Student: A phenylalanine sits on a loop in this site, with several arginines in the surrounding surface. The target is eukaryotic translation initiation factor 4E type 2, and the design is a 75-residue minibinder.

Target sequence: MPHTVSVESNASYTVSVESNTVSPAAGEHPLQYNYTLWYSRRTPSRPANTQSYEQNIRQIGTVASVEQFWKFYSHLVRPGDLTGHSDFHLFKEGIKPMWEDEANKNGGKWIIRLRKGLASRFWENIILAMLGEQFMVGEEICGVVVSIRFQEDILSIWNKTASDQVTTSRIRDTLRRVLNLPPNTIMEYKTHNDSLKDNSSFRNTKITL

Starting binder: MSEEEKKEREEEDKILIEIVAQLLMAKNKVKKMGPLNIKLYHAVTDEIDDLLGKYGDEEVQRKAQKEFERRLAAQ

Modelled complex:
């Protein structure tokens, strides 16, 4: 149930502010964290749209329990059915799905490139693993992104500390297991700082098999 | 959209389709050079995705893919 929060601003009048705090309902099974789904879509334009990436991302909803997740998820468009240059982001509540967020600025992401047709199944598997705390890396997971692109789709998982090799290796190993990846699957780790500083450099990508 | 704007848009689409088809051919060539070029392959892929995200609708994407396939078959 959401709680209403009243905030008084001045002695001359009273203003009530409603909070959209999400909590498990009685009898529900809590998730370890609340998670917020975000959706973004780039709309082609000429000249190119100069609007920032943050202004193009919209919050869809937040879930706090297994029951809330399945109710929410059952009405969600599958990633493979998204059109255009679209992304879903499922991030812990309070973490924006962008590198500028305090939780993300020293972090990075594992990247898996998927041929068309695989995105919906892989997205489902990775988000269930995240919600079920299967990565076993403490608080390091920030969120998961599925990106629908032209000839391939991209799946990524973001963590807080890119320099923590024990954590990043454990995330990689868990991804291989939960997604049942073939041993020759290419997985790339990119730090957010390296991506920002060298926005087109392919030589900063670490490839781990 | 006016007839003049529609004609101008169609010409811009033709140019974009040509560029993307050429990039797809280059990407394919990089793939054939071997697995040590994976970073370059991904960089070209990302540039294609960025161009299409900025300027190309689904029709442009379909036509660019079709043109790429035509050129590949003609090799």
């Amino acid at each position: 149930m959401p709680h209403t929060v009243s905030v008084e601003s001045n002695a001359s009048y009273t203003v009530s502010v409603e909070s959209n705090t999400v909590s498990p309902a009685a009898g529900e099974h809590p998730l370890q964290y609340n998670y917020t789904l975000w959706y973004s879509r780039r709309t082609p334009s000429r000249p190119a749209n100069t609007q920032s990436y943050e202004q193009n991302i919209r919050q869809i909803g937040t879930v706090a329990s297994v029951e809330q997740f399945w109710k929410f998820y059952s009405h969600l468009v599958r990633p493979g059915d998204l059109t255009g240059h679209s992304d879903f982001h499922l991030f812990k509540e309070g973490i924006k799905p962008m590198w500028e967020d305090e939780a993300n600025k020293n972090g990075g992401k594992w990247i898996i490139r998927l041929r068309k047709g695989l995105a919906s199944r892989f997205w489902e598997n990775i988000i269930l693993a995240m919600l079920g705390e299967q990565f076993m890396v403490g608080e390091e997971i920030c969120g998961v992104v599925v990106s629908i692109r032209f000839q391939e789709d991209i799946l990524s998982i973001w963590n807080k500390t890119a320099s923590d090799q024990v954590t990043t290796s454990r995330i990689r190993d868990t991804l291989r297991r939960v997604l049942n990846l073939p041993p020759n699957t290419i997985m790339e780790y990119k730090t957010h700082n390296d991506s920002l500083k060298d926005n087109s450099s392919f030589r900063n990508t670490k490839i781990t098999l | 959209m006016s007839e003049e704007e529609k004609k101008e848009r169609e010409e811009e689409d033709k140019i974009l389709i040509e560029i993307v088809a050429q990039l797809l051919m280059a990407k394919n060539k990089v793939k054939k050079m071997g697995p040590l070029n994976i970073k370059l392959y991904h960089a070209v892929t990302d540039e294609i995705d960025d161009l299409l995200g900025k300027y190309g609708d689904e029709e442009v994407q379909r036509k660019a893919q079709k043109e790429f396939e035509r050129r590949l078959a003609a090799q």

How do they meet?

Tutor: Every structure and binding effect here is predicted by computation, with no experimental measurement behind it. That phenylalanine is target F150, and side chains from all three binder helices gather around it. Binder E12 and D13 form salt bridges with target R46, while binder D46 and D50 pair with target R113 and R42, respectively.

Student: Binder L40, in helix 2, rests against target F202. Is the binder predicted to bind better with L40W?

Tutor: No, far worse. The mutant cannot be placed reliably on the target, so its contacts are unknown. Tryptophan may be too bulky for the space leucine fills.

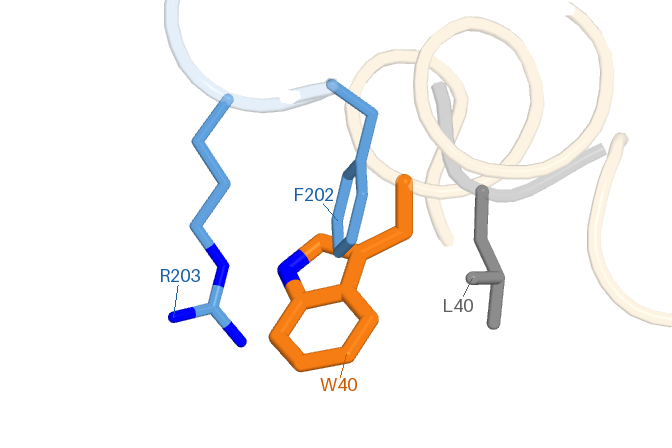
L40W laid onto the earlier design's pose, with the old side chain gray, the new one orange, and target F202 and R203 blue. Throughout, dashed lines are the polar contacts of just the one model drawn; the text counts only contacts that most of the models share.

Student: Binder L52, also in helix 2, lies against target F150. If the binder carried L52M, would its predicted binding get stronger?

Tutor: Yes, it would, and this mutant becomes the template, the design that further edits build on. M52 still meets F150, and its flexible, unbranched chain may fit the ring better. Binder L24 gains contact with target Q151, and binder E58 a hydrogen bond to target T83, although binder K39 lets go of target F202, T205 and I207.

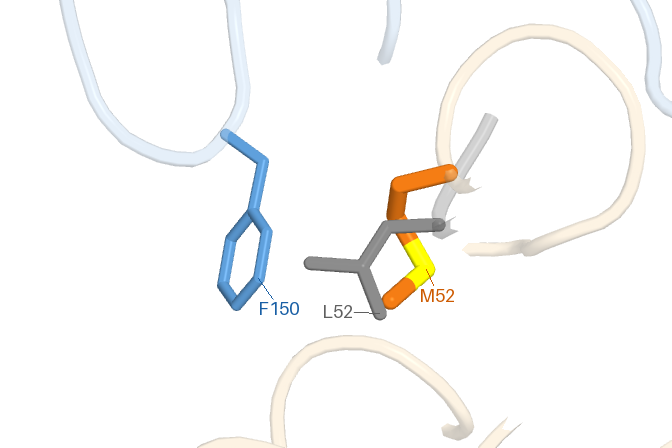
L52M beside target F150.

Student: That E58, in helix 3, leans on target T83 as well as hydrogen-bonding to it. Tighter or looser binding after E58D?

Tutor: Tighter, in the prediction, so the template takes D58. Aspartate keeps the charge on a shorter chain and only grazes target T83 and G84. These contacts don't explain the gain.

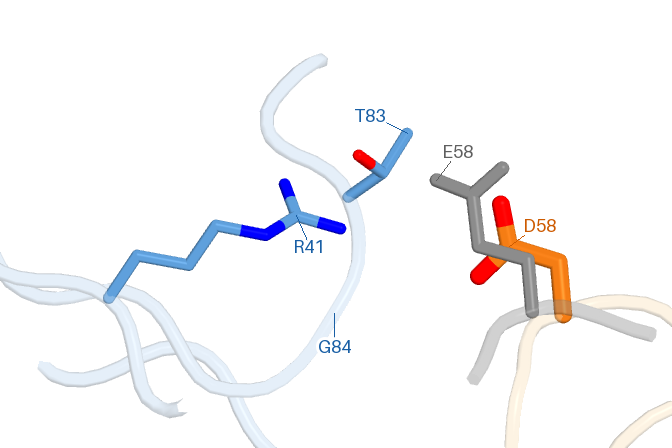
E58D with target R41, T83 and G84.

Student: Binder A64, in helix 3, just brushes target F150. How does A64H compare with the template?

Tutor: It probably underperforms, by a wide computed margin. The histidine makes only slight contact with target Q151, and binder I48 comes off F150. A ring in place of a methyl group may crowd the packing around this loop.

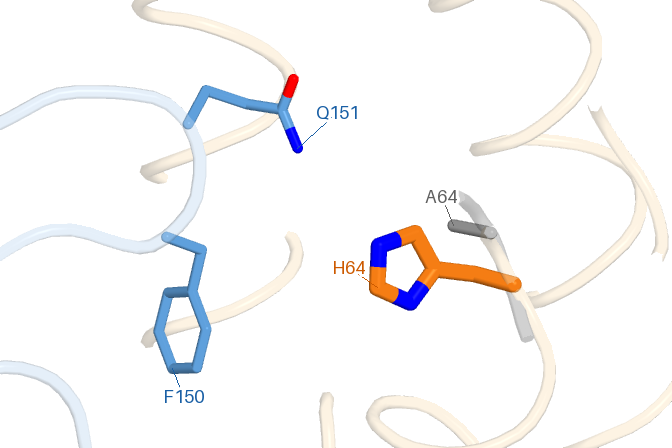
A64H with target F150 and Q151.

Student: Binder Q61, on the same helix, sits against target F150. After Q61F, does the binder bind more or less avidly?

Tutor: Much less avidly, the prediction suggests. F61 touches target F150 and Q151, but binder L24 loses Q151 and binder I48 loses F150. Pairing two aromatic rings sounds attractive, yet the newcomer seems to displace existing contacts.

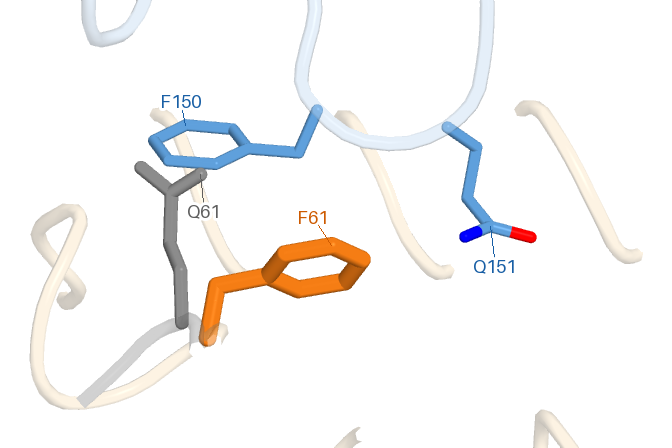
Q61F with target F150 and Q151.

Student: Binder G53, in helix 2, lightly touches target R42, T43, P44 and H85. What is the expected affinity change for G53Q?

Tutor: A large decrease, with no dependable bound arrangement. Glycine has no side chain, which probably lets the helix approach the target more closely than glutamine allows.

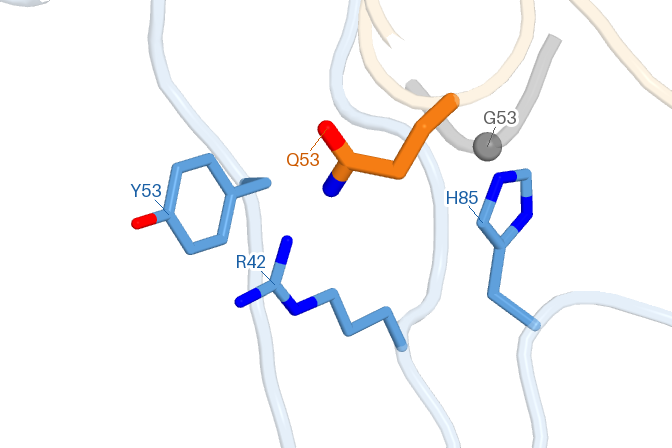
G53Q with target R42, Y53 and H85.

Student: Binder E12, in helix 1, only grazes target R46 in the current template. Does the binder bind better with E12A?

Tutor: No, it is predicted to bind far worse. Alanine makes no lasting target contact, and binder L24 and I48 again lose target Q151 and F150, respectively. A negative charge near the arginine may matter even without close contact.

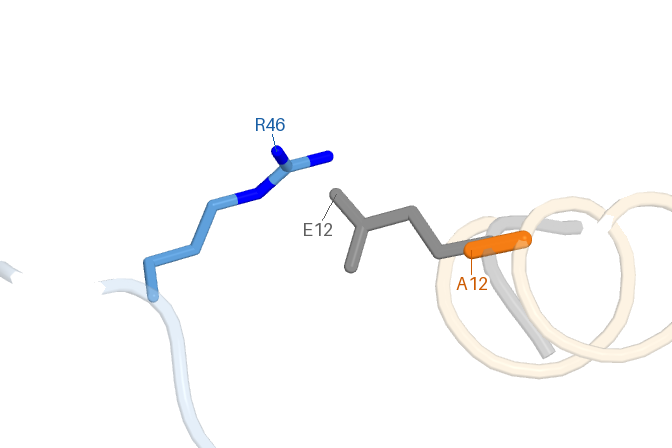
E12A near target R46.

Student: Binder D49, in helix 2, nestles against target R149, F150 and Q151, hydrogen-bonding to the backbone of the latter two. Would binding get stronger with D49S?

Tutor: No, modelled binding would weaken sharply instead. Serine merely skims those residues and target H85, the hydrogen bonds vanish, and binder I48 loses target Q151. A carboxylate can accept bonds from several backbone NH groups, whereas serine is probably too short to hold the loop that way.

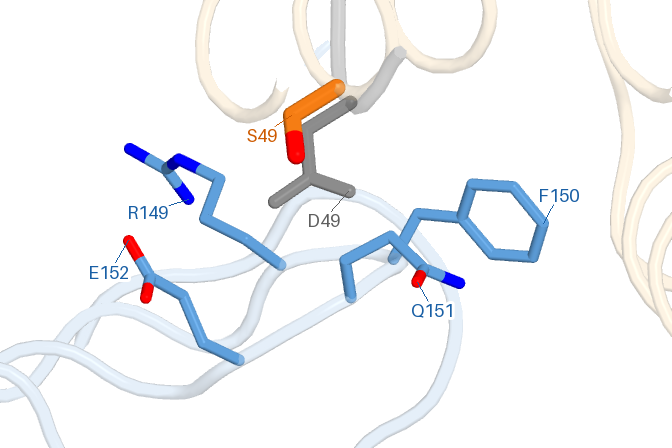
D49S with target R149, F150, Q151 and E152.

Student: Binder Y55, in helix 2, lies against target R46 and bonds to it through its backbone. Binder E12 grazes that arginine, and binder Q61 meets target F150. Tighter or looser after E12W/Y55E/Q61Y?

Tutor: Much looser, as computed. W12 brushes target P47, E55 keeps the backbone bond but loses the packing, and Y61 meets target F150 and Q151. Binder T45 gains a backbone hydrogen bond to Q151, but binder L24 loses Q151 and binder I48 loses F150. Those losses echo both E12A and Q61F, so no single edit can take the blame.

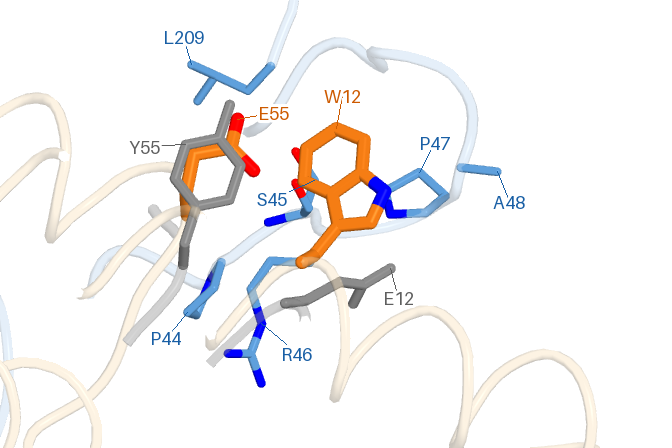
Y55E and E12W with target P44, S45, R46, P47 and A48.

Student: Binder V20, in helix 1, has a glancing contact with target F150. How does V20P measure up to the template?

Tutor: It is predicted to fall far short. P20 has no stable target contact, while binder L16 and Y55 now meet target P47. Proline lacks the backbone NH that a helix needs, so it may distort helix 1.

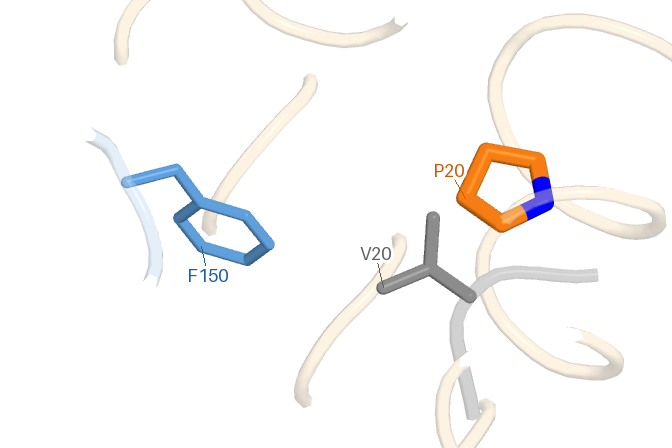
V20P near target F150.

Student: Binder K54, in helix 2, shares a backbone-to-backbone hydrogen bond with target S45. After K54A, does it bind more or less avidly?

Tutor: More avidly, it seems from the prediction, and A54 joins the template. The backbone bond survives, and binder V20 settles against target F150, though binder D50 loses its salt bridge to target R42. Alanine favors helices, and removing a positive charge may help beside this arginine-rich stretch of the target.

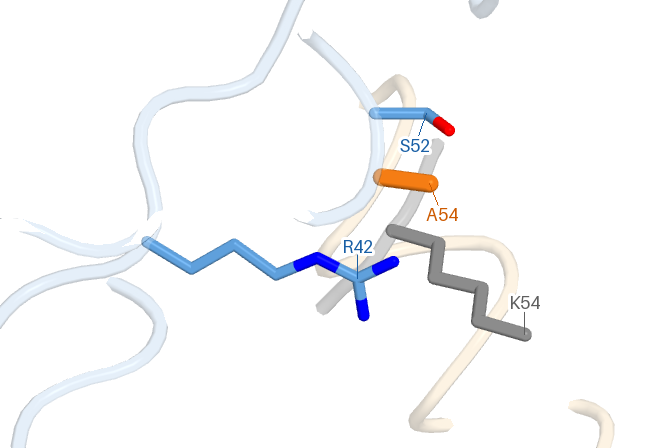
K54A with target R42 and S52.

Student: Binder Y41, in helix 2, has no persistent target contact. What affinity change is expected for Y41R?

Tutor: A large decrease, and the mutant finds no convincing placement. Interface contacts can't explain this. The tyrosine may support the binder's own fold in a way that charged arginine cannot.

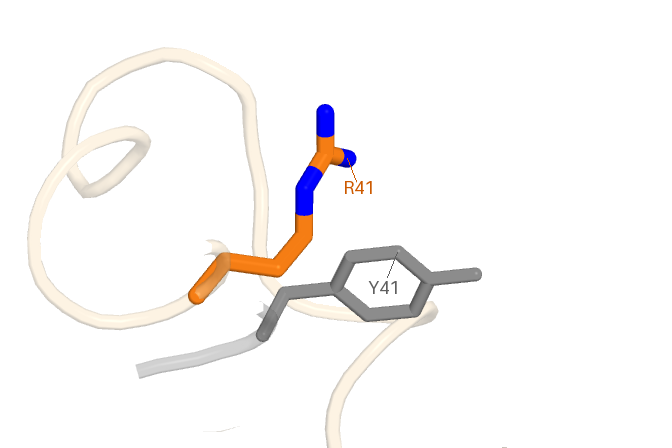
Y41R laid onto the earlier design's pose, with no target residue close enough to draw.

Student: In helix 3, binder D58 now rests on target T83 and bonds to the backbone of target G84. Binder R62 has no steady target partner, and binder Q65 touches target F150 and hydrogen-bonds to target Q151. Does the binder bind better with D58E/R62K/Q65M?

Tutor: No, predicted binding is about the same, so the template stays. E58 keeps T83 and M65 keeps F150, but both hydrogen bonds go, and K62 stays free. Binder L24 also loses F150. The edits may each matter little, or they may offset one another.

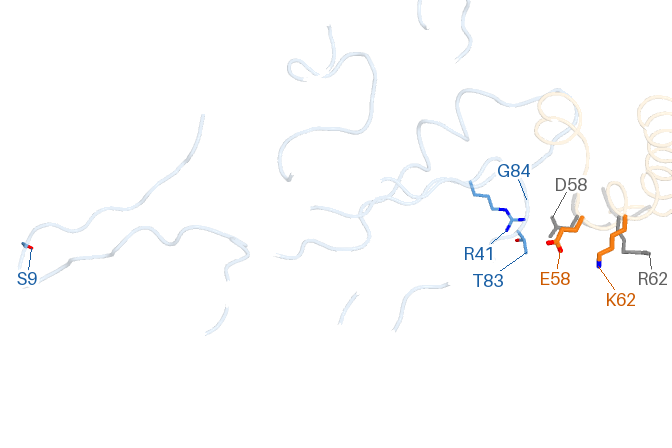
D58E and R62K with target S9, R41, T83 and G84.

Student: If the binder carried only R62K, at that position with no target partner, would binding get stronger?

Tutor: No, it would be expected to stay about the same, and the template keeps R62. Lysine preserves the charge and likewise makes no steady contact, which probably explains the tolerance.

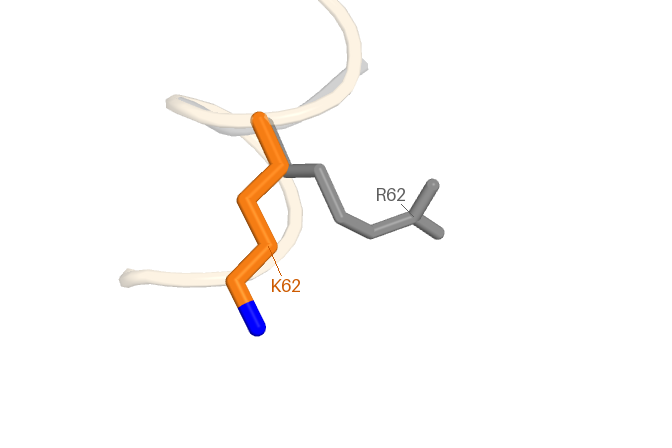
R62K, with no target residue near enough to show.

Student: Binder V44, in helix 2, makes no lasting target contact. Binder D58 meets target T83 and G84, and binder Q65 meets target F150 and Q151. Tighter or looser after V44I/D58E/Q65M?

Tutor: Tighter, by prediction, and all three enter the template. E58 touches and hydrogen-bonds to T83, M65 lies on F150, and I44 still has no steady target contact. Binder V20 and L24 come off F150. Since D58E/Q65M gives no gain alongside the neutral R62K, V44I is the likely difference, perhaps through better packing within the binder, though it is never tried alone.

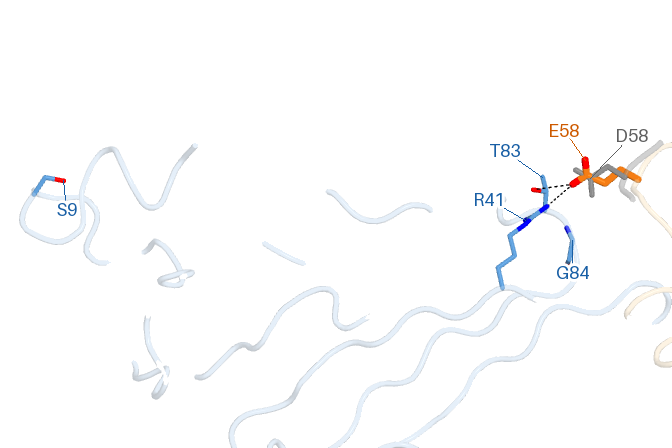
D58E with target S9, R41, T83 and G84.

Student: Which design is best overall?

Tutor: That one, which is predicted to bind far better than the start. It carries V44I/L52M/K54A/Q65M, with position 58 back at glutamate.

Final binder: MSEEEKKEREEEDKILIEIVAQLLMAKNKVKKMGPLNIKLYHAITDEIDDLMGAYGDEEVQRKAMKEFERRLAAQ

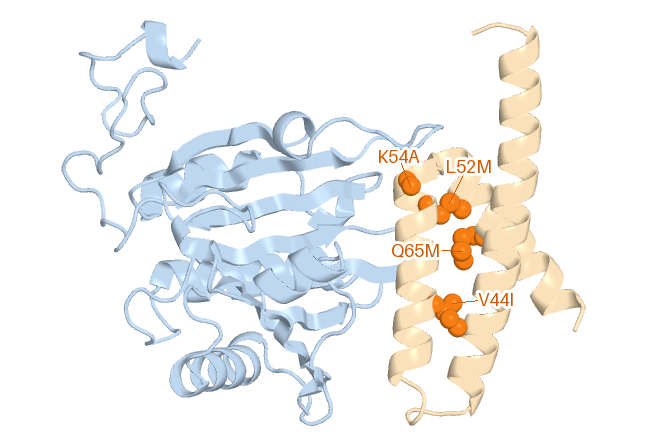
The whole final complex, with the target pale blue, the binder pale orange, and side chains that differ from the start as orange spheres.

Student: So what does this target want from a binder?

Tutor: The predictions favor a snug, nonaromatic cradle for target F150, made by binder I48, M52, Q61 and M65, with methionine preferred over leucine at 52. They favor aspartate at binder 49 to hold that loop's backbone, while binder L24 and K27 meet target Q151.

Around this center, they favor acidic residues facing arginines. In the final complex, binder E12 and D13 pair with target R46, binder D46 with target R113, and binder E47 and D50 with target R203. Binder 54 bonds through its backbone and does better as alanine than as lysine, either acid can serve at 58, and isoleucine probably helps at 44.

They disfavor added bulk at binder 40, 53 and 64, an aromatic ring at 61, and loss of the acid at 12 or 49. They also disfavor proline at 20 and arginine at 41, probably because the binder's helices must stay intact and well packed to present this surface.